# A minibinder for an MPN domain-containing protein

A tryptophan in a helix near the N-terminus marks one end of the binding site on the target, an MPN domain-containing protein from Pasteurellaceae. The starting design, a 63-residue minibinder, lays two helices across this site. Every structure and outcome here comes from computational prediction, with no laboratory measurement.

Target sequence: MNTQHNQSTWQEKLQKATALLEEILRENPVVYRSNKEIIFNTSDSAIKFCSAKIGFSEREEFLVIFLDNKHCLIKAEIMFQGSINTTSVYPREIIKRGLQLNAAAAILSHNHPSGDVTPSQSDQLITQKIKQACELVDIRIIDHIVVAPNDHYSFLEQSDM

Starting design: QDRLREIFEEIRRLAAEIEEELDELARSGEISSEDYKLARSFYRFLARFAFRFIRYLDRRRNQ

Here is the predicted structure of the unmutated complex.
């Protein structure tokens, strides 16, 4: 029995709905902050956004959410794809983009298609490298959220930042 | 603005479509109960956010 249509359709619709929400939050920071449900002022909201954006991806993707000084969304971008390590994730590209956007802060996220959200040693090393590099240019890395279809790991919640 | 309302209505429509498809997959046993619960939490979060924002816009218009 062929179920290909059903598998990809709901995931694509979820990604589309998340992209529409991102557009609204980017264009309407006053309304976003007035609606007491500010998406990035709690770990739970950030985790749900990251999970919706990349949690069901069949490949590893590295998402960066750029924020202003009030933690309102400026832009969320999937910046790297493939194995997450020092040869595939480039702090200089995150810095360049953050400066172009006048970001004050950022949240990092990537997914584990395996379903195991335990950070690897490579995940820990790249997180610290990005955090240290971004601090030099006054971009605060708030959290790194690892997501899978049914699980997540927040470096901030686990005191690993 | 009317554009913002249109975008939130589209998010609501997508969430309803996702719910219908996931419910069908769950009835057929093509998705595990864990994956169903996780996916459901995501589209319900999106739908709730969109609903609250539409209500906020409606209150502004009535003022």

The binder's first helix follows the target's helical face from W10 to I24. Its second runs from the target's P149 and N150 toward V31, S34 and E37. Each round mutates the best design so far and is compared with it.

## The middle of the second helix

Round 1 tests F42A, at a phenylalanine that rests against the target's L14, S51 and F56. Our model estimates that the mutation strengthens binding, and it is carried forward. The alanine keeps the contact with target L14 and adds A52, while binder A39 reaches target F56. A smaller side chain may let the helix settle more comfortably against this surface.

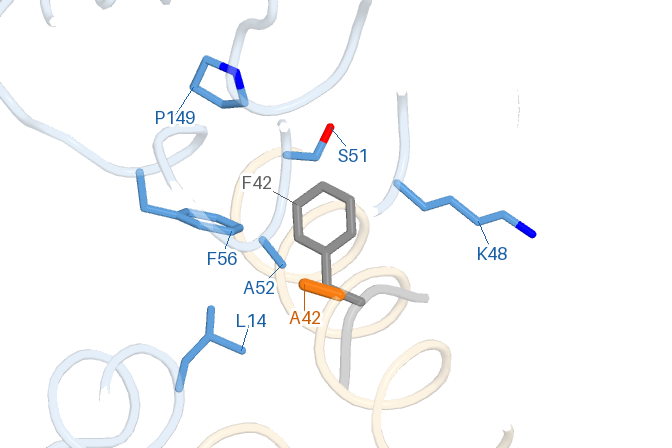
F42A with target L14, S51, A52 and F56, showing the old side chain in gray, the new one in orange and target residues in blue. The close-ups each come from a single predicted structure, whose polar contacts are dashed; the text follows the consensus of the predictions, so the two can differ.

Round 2 makes Y43W next door, where the tyrosine only grazes target L14. Predicted binding is much weaker, and the model no longer places the binder reliably. The larger indole may not fit, although the tyrosine's slight contact does little to explain so large a loss.

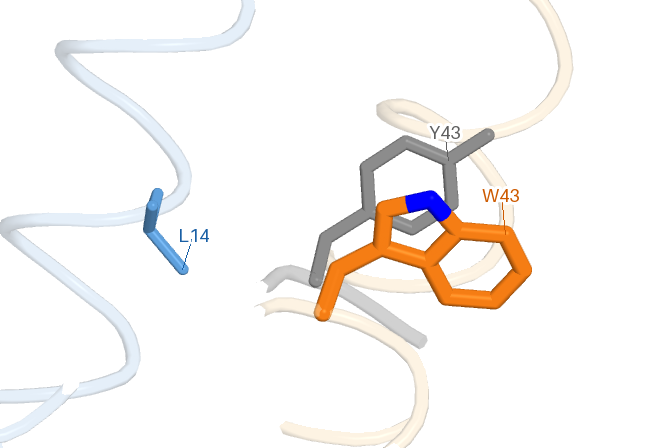
Y43W beside target L14.

## The two ends of the interface

Round 3 assesses F53V, at a ring lying on target V31. The mutant is predicted to underperform the best design so far. Valine still touches V31, but binder L46 loses target A17 and binder L38 gains N150. A shift in the helix's seating could be responsible.

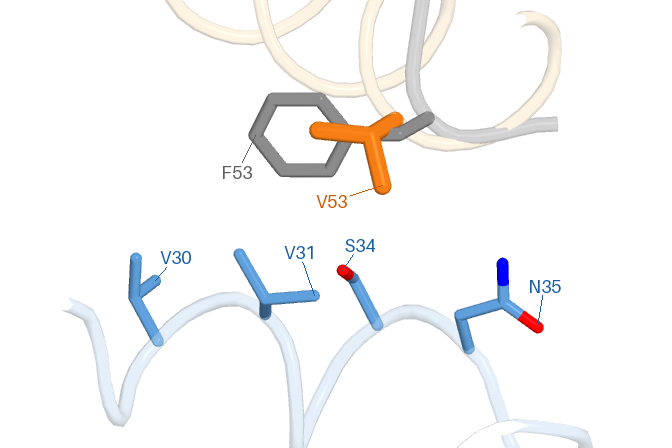
F53V with target V30, V31, S34 and N35.

Round 4 introduces E21Y. This glutamate contacts the target's T9 and W10, accepts a hydrogen bond from the W10 backbone and forms a salt bridge with K13. Swapped into the best design so far, tyrosine severely impairs predicted binding and leaves no dependable model of the complex. A neutral ring probably cannot replace a carboxylate that suits both a backbone NH and a lysine.

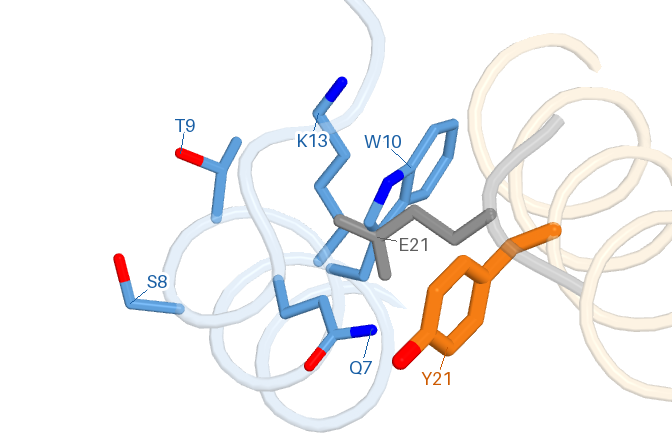
E21Y with target S8, T9, W10 and K13.

Round 5 tests I7V, where isoleucine sits against the target's L20 and I24. The model estimates essentially no change in binding, and I7 stays. Valine reaches both partners, so the missing carbon appears dispensable.

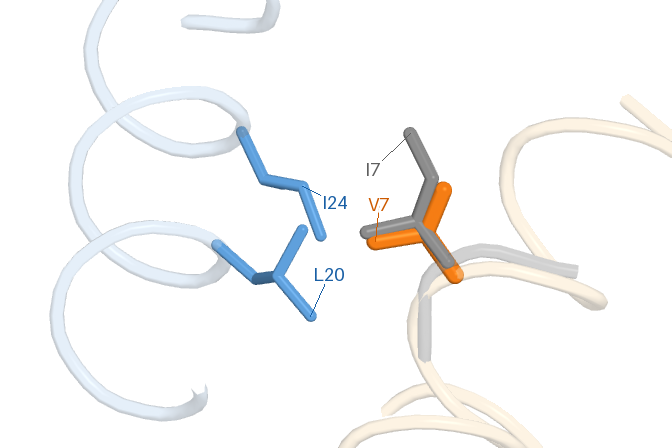
I7V with target L20 and I24.

Round 6 makes F53A, again replacing the ring on target V31. Computed binding is about the same, and the mutation is not retained. Alanine only brushes the target's V31 and S34, while binder R52 gains N35. The ring therefore seems unnecessary, and the contacts do not explain why alanine is tolerated when valine is not.

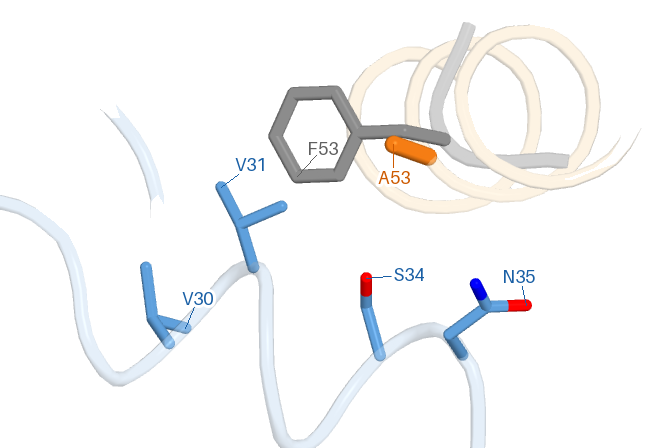
F53A with target V30, V31, S34 and N35.

Round 7 assesses E21T+F45L+F49Q. Binder E21 holds the target's T9, W10 and K13, binder F45 lies along target K48, and binder F49 covers the target's L21 and L25. The mutant is predicted to fall far below the best design so far, with no trustworthy placement. Losing the carboxylate, shrinking one ring and putting a polar amide against leucines could each contribute.

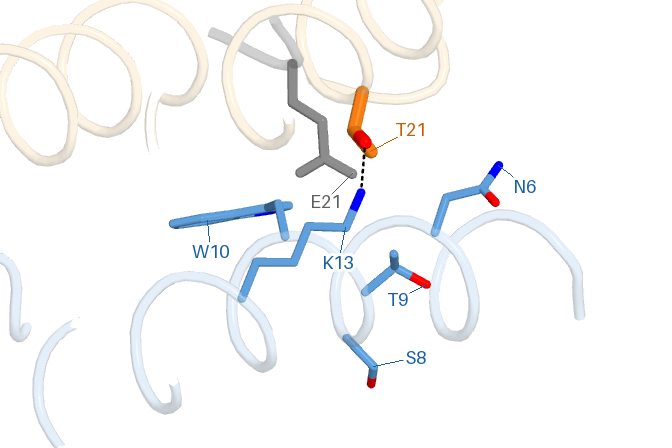
E21T, one of this round's mutations, with target T9, W10 and K13.

Round 8 introduces I18R+D35Q+R48Q. The isoleucine nestles among the target's W10, K13 and L14, the aspartate skims the target's F56 and P149, and the arginine lies near the like-charged target K48. Together, the mutations sharply impair predicted binding, and the binder's position becomes uncertain. An arginine in a largely nonpolar niche beside K13 is a plausible cause, but the effects cannot be separated.

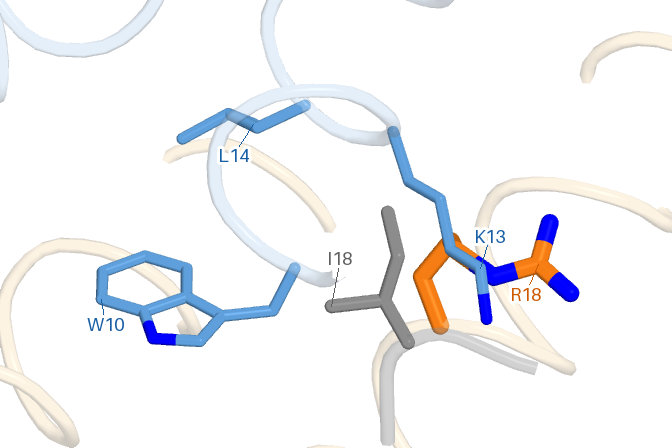
I18R, one of this round's mutations, with target W10, K13 and L14.

Round 9 tests Y56K, at a tyrosine touching target S34. The model estimates that binding is about unchanged, and Y56 stays. Lysine forms a salt bridge with target E37, but such a pair at the interface's edge may gain little over contact with water.

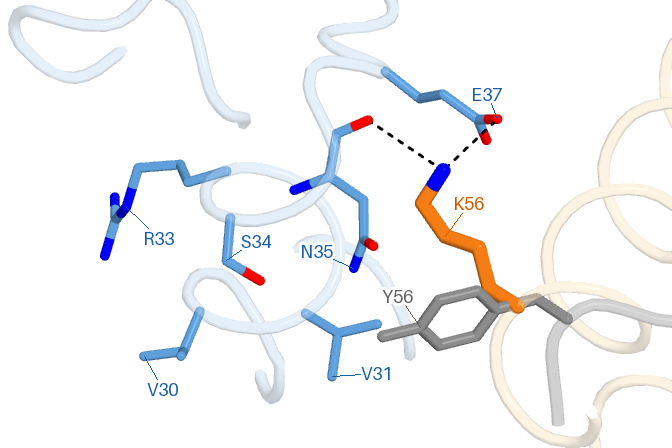
Y56K with target V31, S34, N35 and E37.

Round 10 makes E21R, reversing the charge that meets target K13 and the W10 backbone. Predicted binding is far weaker, with no reliable arrangement of the chains. Arginine would be expected to repel K13 and cannot accept the backbone hydrogen bond. As with tyrosine and the threonine combination, the loss is consistent with a need for the carboxylate.

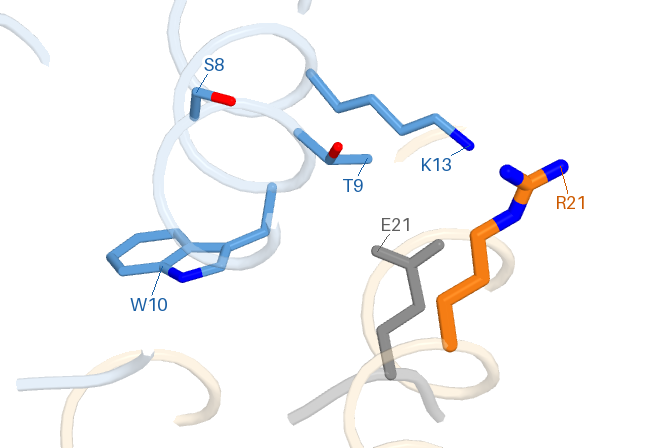
E21R with target S8, T9, W10 and K13.

Round 11 assesses Y56F, removing the hydroxyl from the ring beside target S34. The mutant is predicted to perform like the best design so far and is set aside. Phenylalanine keeps S34 and adds target V30. With lysine also tolerated, this position appears to have little preference.

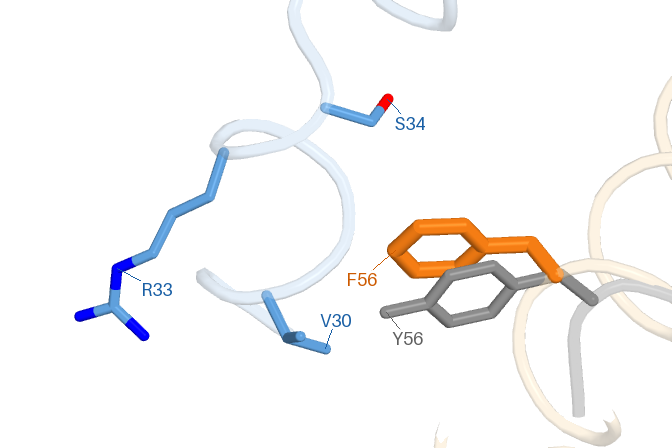
Y56F with target V30, R33 and S34.

## Around target W10 and the N150 loop

Round 12 introduces I18A alone, trimming the side chain among the target's W10, K13 and L14. The mutation impairs predicted binding, and the model cannot settle on a placement. Together with the arginine combination, this suggests that the niche needs a sizeable nonpolar residue.

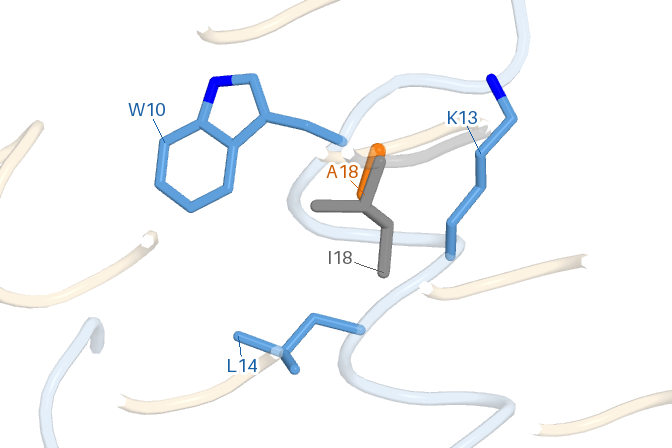
I18A with target W10, K13 and L14.

Round 13 tests L22F, at a leucine lying on target W10. The model estimates a large gain in binding, and the mutation joins F42A. Phenylalanine stays on W10, and binder Y36 now touches it too. Binder Y36 and K37 also gain backbone hydrogen bonds to target N150, while the binder's I31, E34 and L38 give up contacts. Aromatic packing on the tryptophan may help position the loop between the binder's helices.

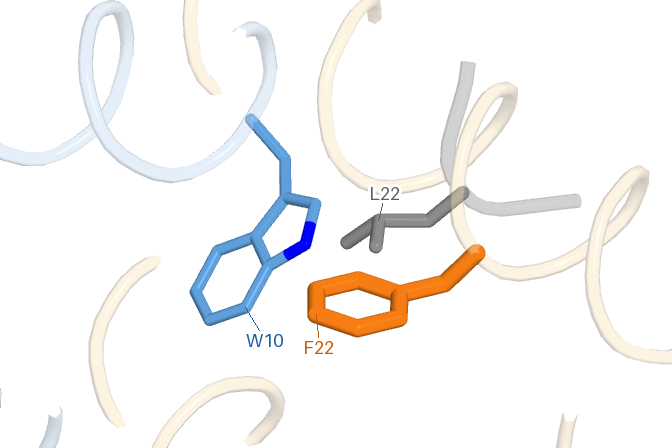
L22F beside target W10.

Round 14 makes D35T in that loop, where the aspartate now only grazes target N150. Computed binding is about the same, so D35 stays. Threonine rests on the target's F56 and P149, but binder E21 and Y36 lose their packing on W10, and Y36 loses its hydrogen bond to N150. The gains and losses may cancel.

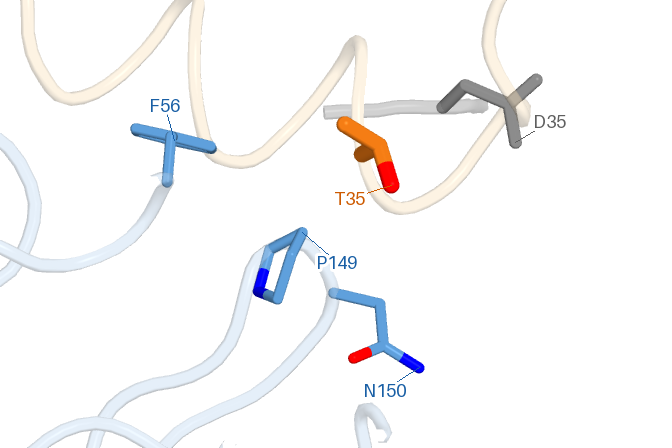
D35T with target F56, P149 and N150.

Round 15 assesses L38S+F49V+F53I. At this stage, binder L38 touches the target's S51 and N150, binder F49 spans the target's L21, L25, V31, N35 and I39, and binder F53 meets the target's V31 and S34. The mutant is predicted to outperform the best design so far, and all three mutations are carried forward.

Serine contacts the target's F56 and N150 and hydrogen bonds to the P149 backbone. The new valine makes only slight contact with target L21, and the isoleucine stays on V31. The hydrogen bond or the reduced bulk may help, but no mutation can be credited individually.

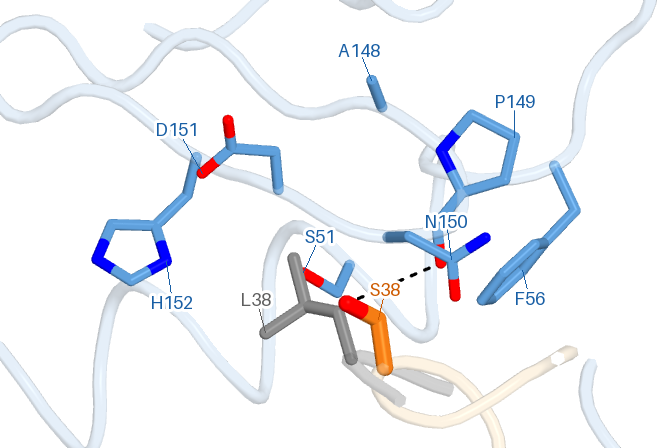
L38S, one of this round's mutations, with target S51, F56, P149 and N150.

Round 16 introduces F22I, replacing the ring on target W10. The swap greatly impairs predicted binding and is dropped. Isoleucine still touches W10, but binder Y36 leaves it, and both Y36 and K37 lose their backbone hydrogen bonds to target N150. This undoes the contacts gained with L22F, suggesting that a flat ring supports the arrangement better than either aliphatic side chain.

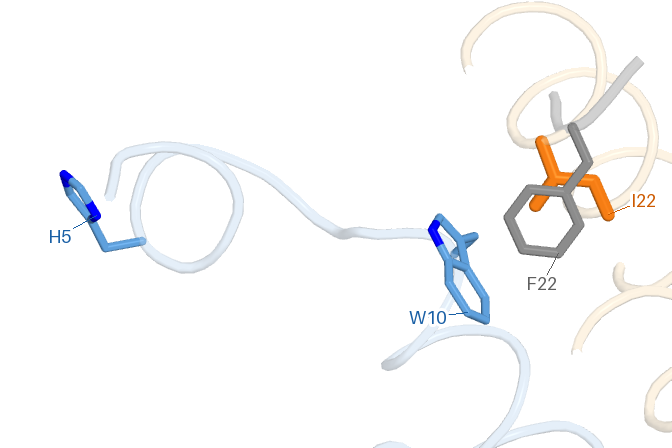
F22I with target H5 and W10.

## What the target favors

The best design overall comes from round 15 and carries L22F+L38S+F42A+F49V+F53I. Its interface is modelled with confidence, and it is predicted to bind far better than the start.

Final design: QDRLREIFEEIRRLAAEIEEEFDELARSGEISSEDYKSARSAYRFLARVAFRIIRYLDRRRNQ

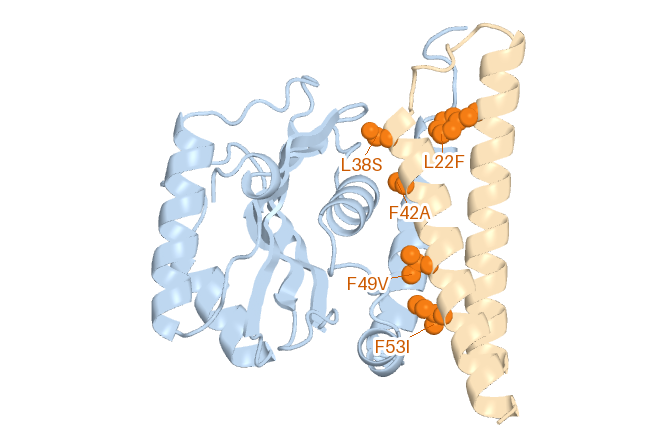
The final complex, with the target in pale blue, the binder in pale orange and side chains that differ from the start as orange spheres.

The predictions depend most on the binder residues around target W10. They favor an aromatic ring at position 22, a substantial hydrophobic residue at 18 and glutamate at 21, although the final model does not retain that glutamate's salt bridge or hydrogen bond. Binder I7, I11 and L14 continue the nonpolar contact along the target helix, with valine also acceptable at 7.

On the second helix, the predictions favor alanine over phenylalanine at 42. They also favor, as a set, serine at 38 beside the target's P149 backbone and smaller hydrophobic residues at 49 and 53. Binder position 56 tolerates either a ring or a lysine, and additional contacts there or at 35 bring no predicted benefit.

The substitutions to avoid, according to the model, are tyrosine or arginine at binder position 21, alanine at 18, isoleucine at 22, tryptophan at 43 and valine alone at 53.